# Mutating a minibinder against a nattectin-like lectin

The starting design was a 65-residue minibinder that laid two helices against a largely helical patch on its target, the galactose-specific nattectin-like lectin from Syngnathidae. All structures and outcomes here were computed, and none was measured at the bench.

Target sequence: MAFVPRLLVLLYGFAGLLTGARSFYFTHWKKIAVNNCPYGWTQLNSKCYIYQSDPRIFADAEDVCNIIGGNLVSIRDDLENTFVLELALEGGNDGEYWIGYNDNLEPDTFIWTDGTMPGFENYKTSTIVPEPNSANGNCVEVDDDDGEWQTESCMDSNPYVCIRDVFMKMSR

Starting binder: MKISEEKESKEVEKQYEKLKEFPESVEGLEINLDDYEINNLKDMRELRREVFRKYMKLVKKAEKQ

In silico complex, binder last:
């Protein structure tokens, strides 16, 4: 752990000594953080996100995300989970929202609709019956009180968050 | 039980180190992480939320200009 943080600091400092390139990336990166996504989407790192406030059943929410160029959001770590939560809250969410996690194809085998490899999970741990609980449904929603996940009927209607990749800069 | 507390403390440290890198990557995101007392995973979660609230304000301000 100490080596990894120290290595990252040295690399950042060394890049700064390379001068113009670092300055160009730093200024360009910060200003492009919102410019590398379609209008209305919010950038975090290499991904774009958009909150959709009109409640829809899971399949319809995925269809809308597909139409606007993405998928229901996939979440890879605690930082991304918190960012998505704050995005939904900024959009006015009051309750739950859909994310792309589900076990519709095989019970108890959860996958992301965008094909992201499963790994990170943030299920509620204070429930009497452990989450995930397929008896409650095969789709995963997030509680906007704390960003924790629970299973729910895919036929329930929720607001949702979509994800896509940033635009790649084309060298013409 | 004692093992559980040790696991939580290590997890808090892991999450803190990961979060610490994010504000440094964003121009104009000013937050002093030393102003926050972090004793457990709940505190760590609240710190992450505050960081991204400030990020959202920064991004929304840029969109209006």
């Amino acid at each position: 752990m100490a080596f990894v943080p120290r290595l990252l600091v040295l690399l950042y400092g060394f890049a700064g000594l390379l001068t113009g390139a670092r300055s160009f990336y730093f200024t360009h990166w910060k200003k492009i953080a919102v410019n590398n996504c379609p209008y209305g989407w919010t950038q975090l790192n290499s991904k774009c996100y958009i909150y959709q406030s009109d409640p829809r059943i899971f399949a319809d929410a995925e269809d809308v995300c597909n139409i606007i160029g993405g998928n229901l959001v996939s979440i890879r770590d605690d930082l991304e989970n918190t960012f998505v939560l704050e995005l939904a809250l900024e959009g006015g969410n009051d309750g739950e929202y859909w994310i792309g996690y589900n076990d519709n194809l095989e019970p108890d085998t959860f996958i992301w609709t965008d094909g992201t490899m499963p790994g990170f999970e943030n299920y509620k741990t204070s429930t009497i019956v452990p989450e995930p609980n397929s008896a409650n449904g095969n789709c995963v929603e997030v509680d906007d009180d704390d960003g924790e996940w629970q299973t729910e009927s895919c036929m329930d209607s929720n607001p949702y968050v979509c994800i896509r990749d940033v635009f790649m800069k084309m060298s013409r | 039980m004692k093992i559980s507390e040790e696991k939580e403390s290590k997890e808090v440290e892991k999450q803190y180190e990961k979060l610490k890198e994010f504000p440094e990557s964003v121009e104009g995101l000013e937050i002093n992480l030393d102003d926050y007392e972090i004793n457990n995973l709940k505190d760590m979660r609240e710190l992450r939320r505050e960081v991204f609230r400030k990020y959202m304000k920064l991004v929304k301000k840029a969109e209006k200009q």

Helix 2 supplied most of the interface. Its F52, Y55 and M56 gathered around target F83, while R48 hydrogen-bonded to target T82, and R49 and R53 formed salt bridges with target E86. From helix 1, K18 and L19 met target L79, and F22 rested on target L44.

Each step was made on the baseline, meaning the best design so far. Residues belong to the binder unless marked as the target's.

## Helix 1 and the acidic edge

In step 1, the K18R/E27D variant's predicted binding outperformed the starting design's. K18 had paired with target D77, whereas R18 paired with target D78, still lying against target L79. In the loop, the shorter D27 gave up the contact with target K30.

Arginine's reach and broad charged group may suit this acidic edge, though neither mutation was tried alone. Both were carried into the new baseline.

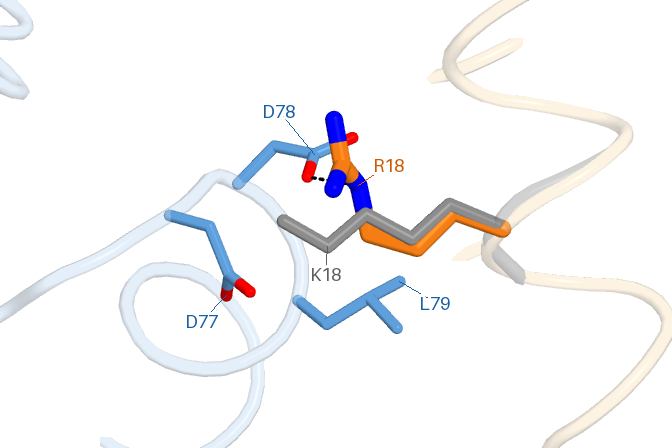
K18R with the old binder overlaid on the new pose, showing the old side chain in gray, the new in orange, and target D77, D78 and L79 in blue. Here and below, any dashes link polar atoms that lie close in one sampled model; some don't hold up in repeat predictions, and the text doesn't count them.

## The hydrophobic center

With F52A/A62L in step 2, modelled binding appeared greatly diminished. F52 had spanned target L79, T82, F83 and E86, but alanine reached only target T82 and E86. Further along helix 2, L62 met target V34 as the binder shifted. Losing the central ring was the likelier cause, although the pair could not establish that.

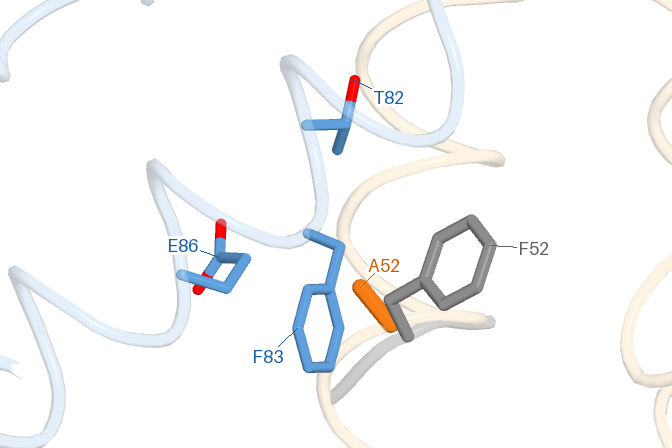
F52A beside target T82, F83 and E86, with the old binder overlaid on the new pose.

Step 3, the conservative mutation F52Y, was predicted to weaken binding sharply. The variant could not be placed reliably, so there were no new contacts to inspect. A hydroxyl is costly to bury without a partner, which may matter beside target L79 and F83.

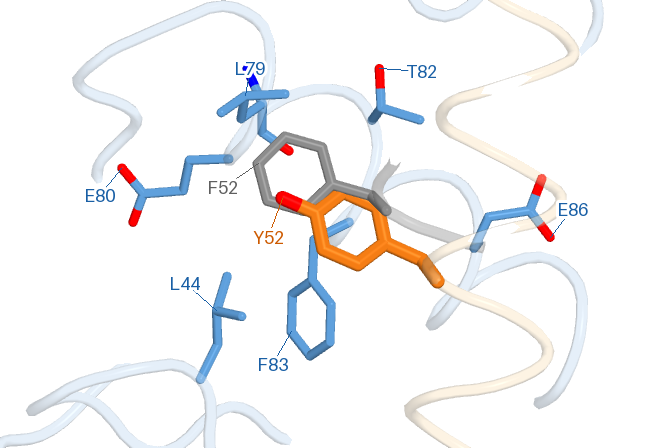
F52Y among target L44, L79, E80, T82, F83 and E86.

Against the baseline, step 4's F22M/E30W lost heavily on predicted affinity. It replaced the ring on target L44 with a flexible chain and put a bulky aromatic at a loop position with no lasting target contact. No dependable binding arrangement emerged, and either mutation could have been responsible.

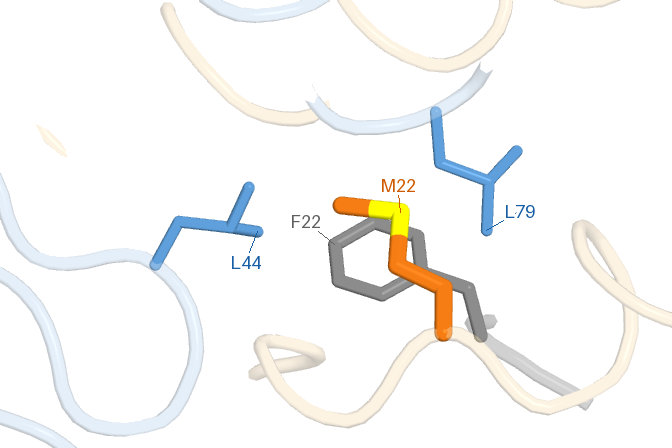
F22M near target L44 and L79, with the variant overlaid on the earlier pose.

For R18N/M56Y in step 5, computed affinity fell far below the baseline's. N18 lost the salt bridge to target D78 and only grazed target L79. Y56 kept methionine's contacts with target F83, E86, L87 and E90, adding target T42 and a hydrogen bond to the backbone of target F83. The lost charge may have outweighed these gains, or the larger ring may have caused the binder's accompanying shift.

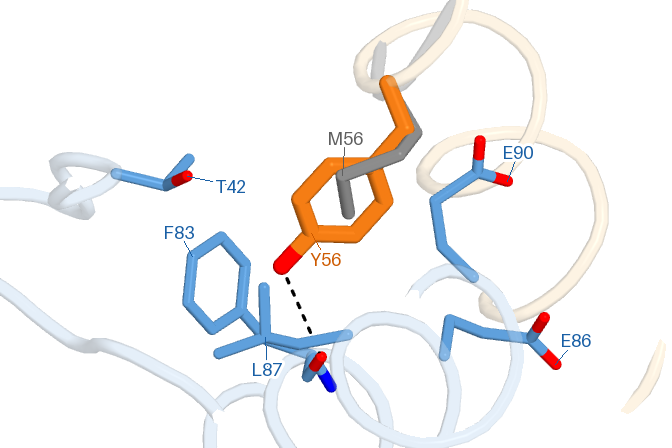
M56Y among target T42, F83, E86, L87 and E90, with the old binder overlaid on the new pose.

In step 6, the F22L variant's predicted binding underperformed the baseline's by a wide margin. Leucine scarcely reached target L44. The binder resettled, bringing F52 against that residue and taking K60 off target E90. Hydrophobicity alone seemed insufficient at position 22, where phenylalanine's length and flat face probably mattered.

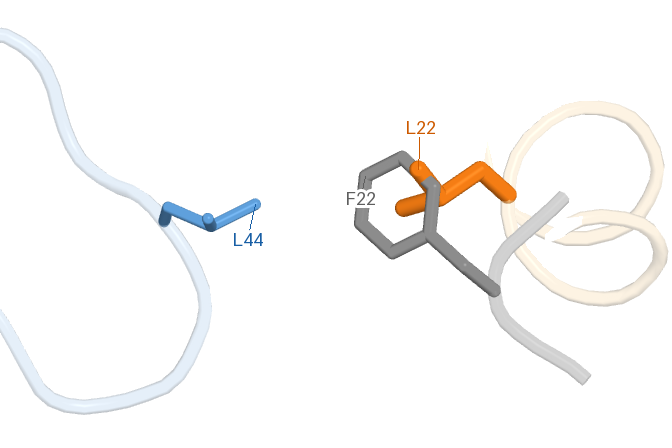
F22L beside target L44.

## The end of helix 2 and the connecting loop

In the presence of K61R/A62S, step 7, computed binding appeared much reduced. Neither lysine nor arginine at 61 engaged the target steadily, and position 62 went from brushing target H28 and I32 to brushing target V34.

The binder moved, drawing E11 near the like-charged target D78 and separating M56 from target E90. Serine favors helices less than alanine does, but the direct contacts offered little explanation.

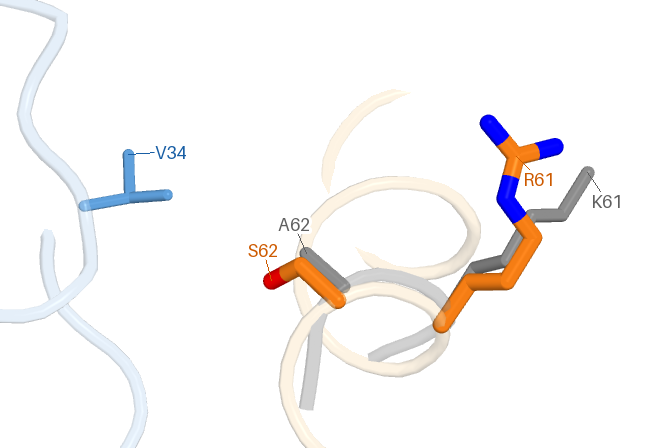
K61R/A62S with target V34, the old binder overlaid on the new pose.

Step 8, the loop mutation E30I, greatly weakened predicted binding. Neither side chain held a target contact, yet L19 came away from target L79 and M56 from target E90. Swapping a charge for a branched hydrophobe may have reshaped the loop and moved the helices.

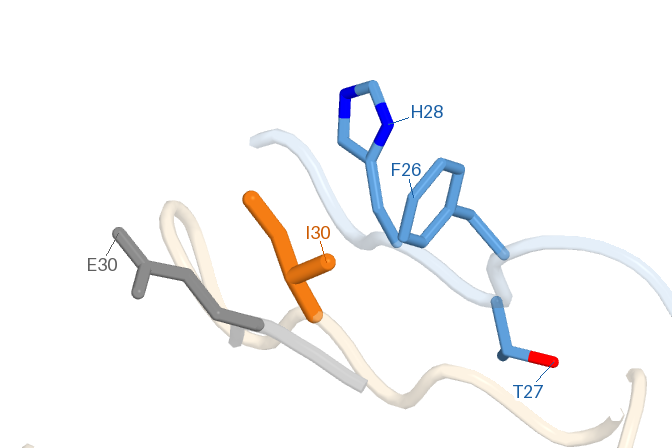
E30I with target F26, T27 and H28, the old binder overlaid on the new pose.

In step 9, L29V lost by a long way to the baseline on modelled affinity. L29 had no persistent partner on the target, and the variant's placement was uncertain, so contacts did not explain the result. This loop leucine may support the binder's own fold.

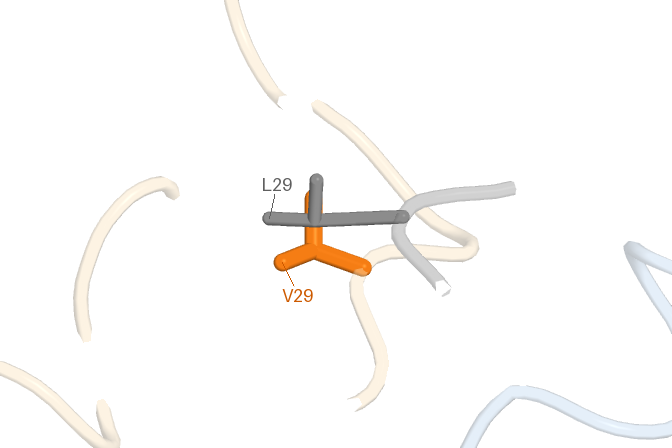
L29V overlaid on the earlier pose, with no target residue near enough to draw.

## The contact face of helix 2

For V59F in step 10, expected affinity dropped steeply from the baseline. Phenylalanine sat against target T42, which valine had only skimmed. Across the interface, however, L19 left target L79 and R48 lost its salt bridge to target D78, although Q15 gained a hydrogen bond to target D78 and R18 a salt bridge to target D77. Accommodating the ring plausibly cost the binder its overall fit.

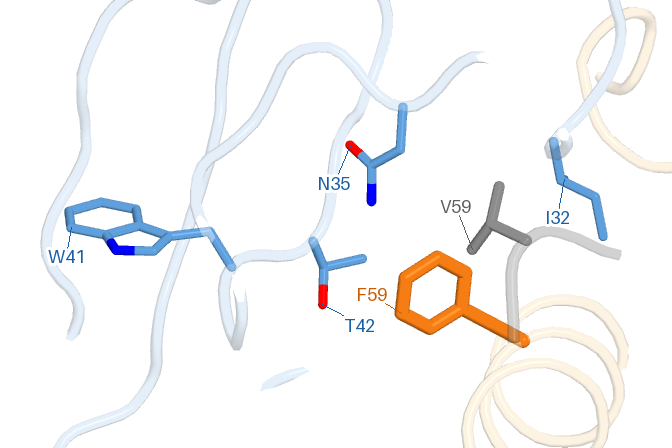
V59F near target I32, N35, W41 and T42.

In step 11, the R48L/M56F variant's computed binding trailed far behind the baseline's. L48 still touched target L79 and T82 but could form neither the salt bridge to target D78 nor the hydrogen bond to target T82. F56 kept methionine's partners and added target T42, with the binder now docked differently.

As in step 5, an aromatic at 56 came with the loss of an arginine facing target D78, so the effects could not be separated.

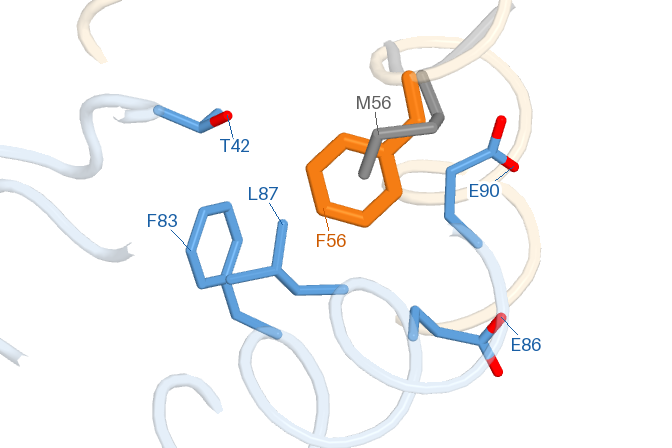
M56F among target T42, F83, E86, L87 and E90, with the old binder overlaid on the new pose.

## The loop and helix 1

With I31W in step 12, predicted binding appeared severely diminished. This loop position had no stable target contact before or after. The binder nevertheless slid, pairing R18 with target D77, bringing E11 near target D78 and parting M56 from target E90. Tryptophan's bulk may have disturbed packing within the binder.

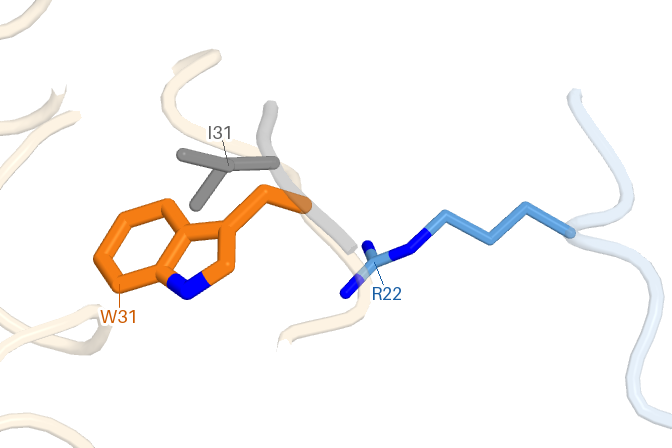
I31W with target R22, the old binder overlaid on the new pose.

Step 13, the helix 1 pair R18T/L19E, weakened modelled binding drastically. The old residues had both covered target L79, with R18 also bridging to target D78. Neither replacement held on to the target, and the binder adopted another orientation. Removing a positive charge and adding a negative one probably suited this acidic edge poorly, as did uncovering a leucine.

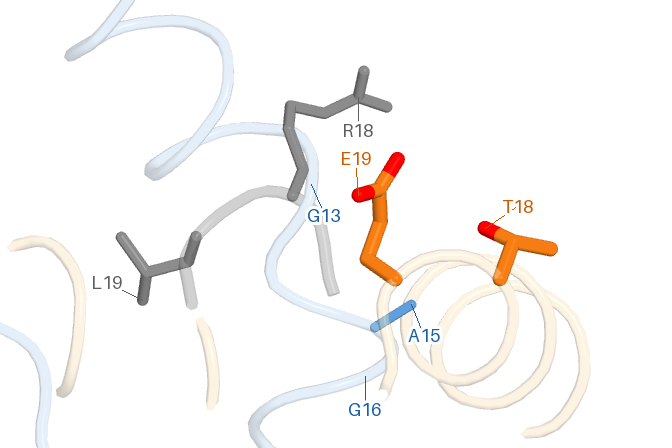
R18T/L19E with target G13, A15 and G16, the old binder overlaid on the new pose.

Against the baseline, step 14's E21D won on predicted affinity. Neither glutamate nor aspartate at this helix 1 position made a lasting target contact, but the binder adjusted so that F52 also reached target L44.

That contact had also appeared with F22L, so it was at most a partial explanation, and the benefit was presumably indirect. E21D joined K18R/E27D in the baseline.

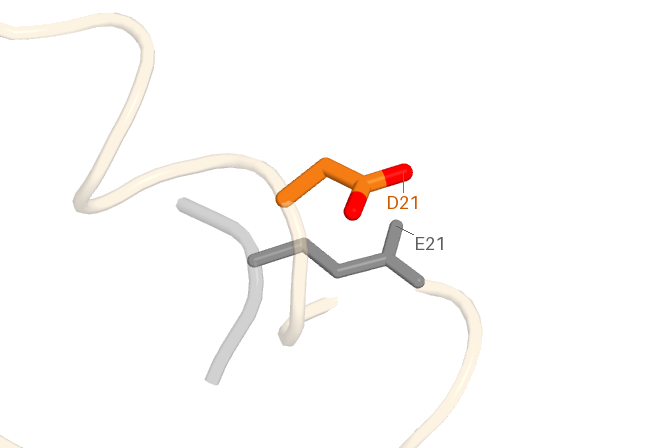
E21D, with no target residue near enough to draw.

For Q15R in step 15, computed affinity fell far below the new baseline's. Q15, on helix 1, had lain against target D78, but the arginine variant found no convincing placement despite its complementary charge. With R18 and R48 already at that aspartate, another arginine may have brought crowding and repulsion.

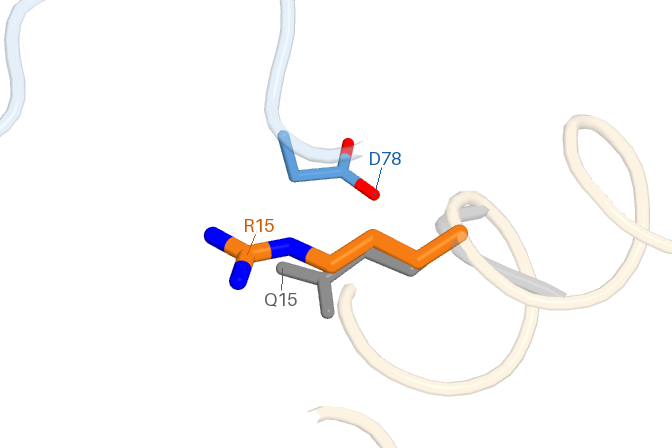
Q15R beside target D78, with the variant overlaid on the earlier pose.

## The aromatics of helix 2

In step 16, the F52A variant's predicted binding greatly underperformed the baseline's. Of the ring's partners, target L44, L79, T82, F83 and E86, alanine retained only the glutamate. As the binder shifted, R49 lost its hydrogen bond to the backbone of target D145, and M56 left target E90.

New contacts, including F22 on target L79, evidently did not compensate. Unlike step 2, this isolated the loss of the ring as sufficient for a large predicted penalty.

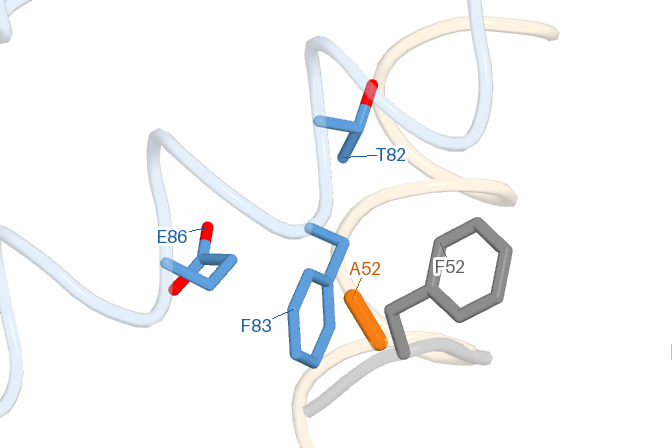
F52A with target T82, F83 and E86, the old binder overlaid on the new pose.

In the presence of Y55G/E63L, step 17, modelled binding appeared far weaker. Y55 had rested on target T42 and F83 and hydrogen-bonded to the backbone of target Q43, while E63 had no regular target partner. The variant gave no trustworthy complex. Glycine removes that side chain and tends to destabilize helices, making it the likelier cause, though it was not tried alone.

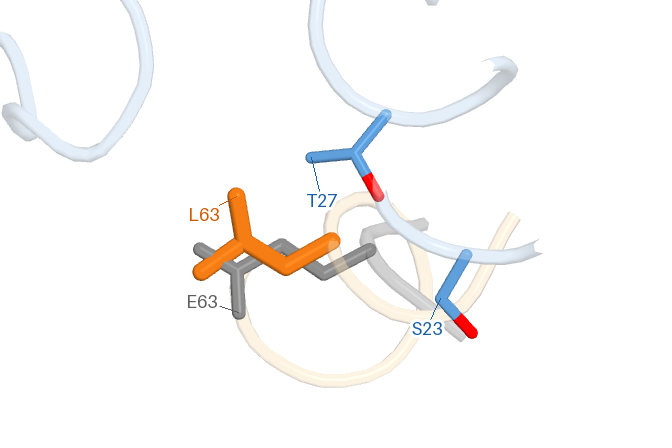
E63L with target S23 and T27, the variant overlaid on the earlier pose.

## The whole interface

The best design was K18R/E21D/E27D, with predicted binding far better than the starting design's.

Final binder: MKISEEKESKEVEKQYERLKDFPESVDGLEINLDDYEINNLKDMRELRREVFRKYMKLVKKAEKQ

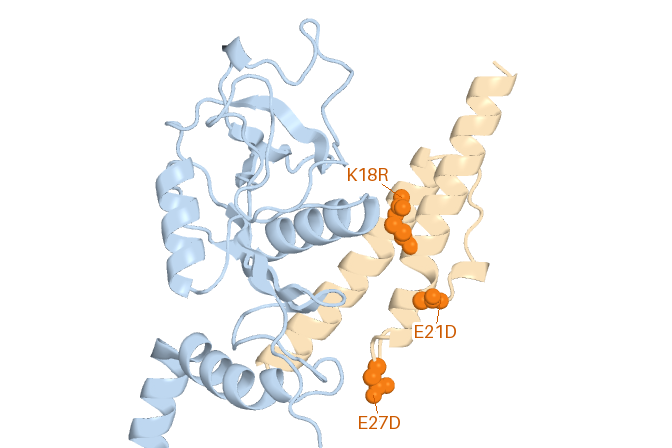
The final complex, with the target in pale blue, the binder in pale orange and the K18R/E21D/E27D side chains as orange spheres.

The predictions favored a closely fitted hydrophobic center over target L44, L79 and F83. That meant phenylalanine at 52 and 22, supported by L19, M56 and a Y55 able to hydrogen-bond to the target backbone.

Around that center they favored long, positive side chains: R18 and R48 at target D78, R49 and R53 at target E86, and K60 at target E90. Positions 49, 53 and 60 were never mutated, so their case rested on modelled contacts. Charge matching did not have to be perfect, since E11 sat near target D78 even in the best design.

The predictions disfavored shrinking F52 or adding a hydroxyl to it, leucine at 22, a bulky ring at 59 and an extra arginine at 15. They also favored keeping L29, E30 and I31, which had no steady hold on the target but may have kept the helices in position.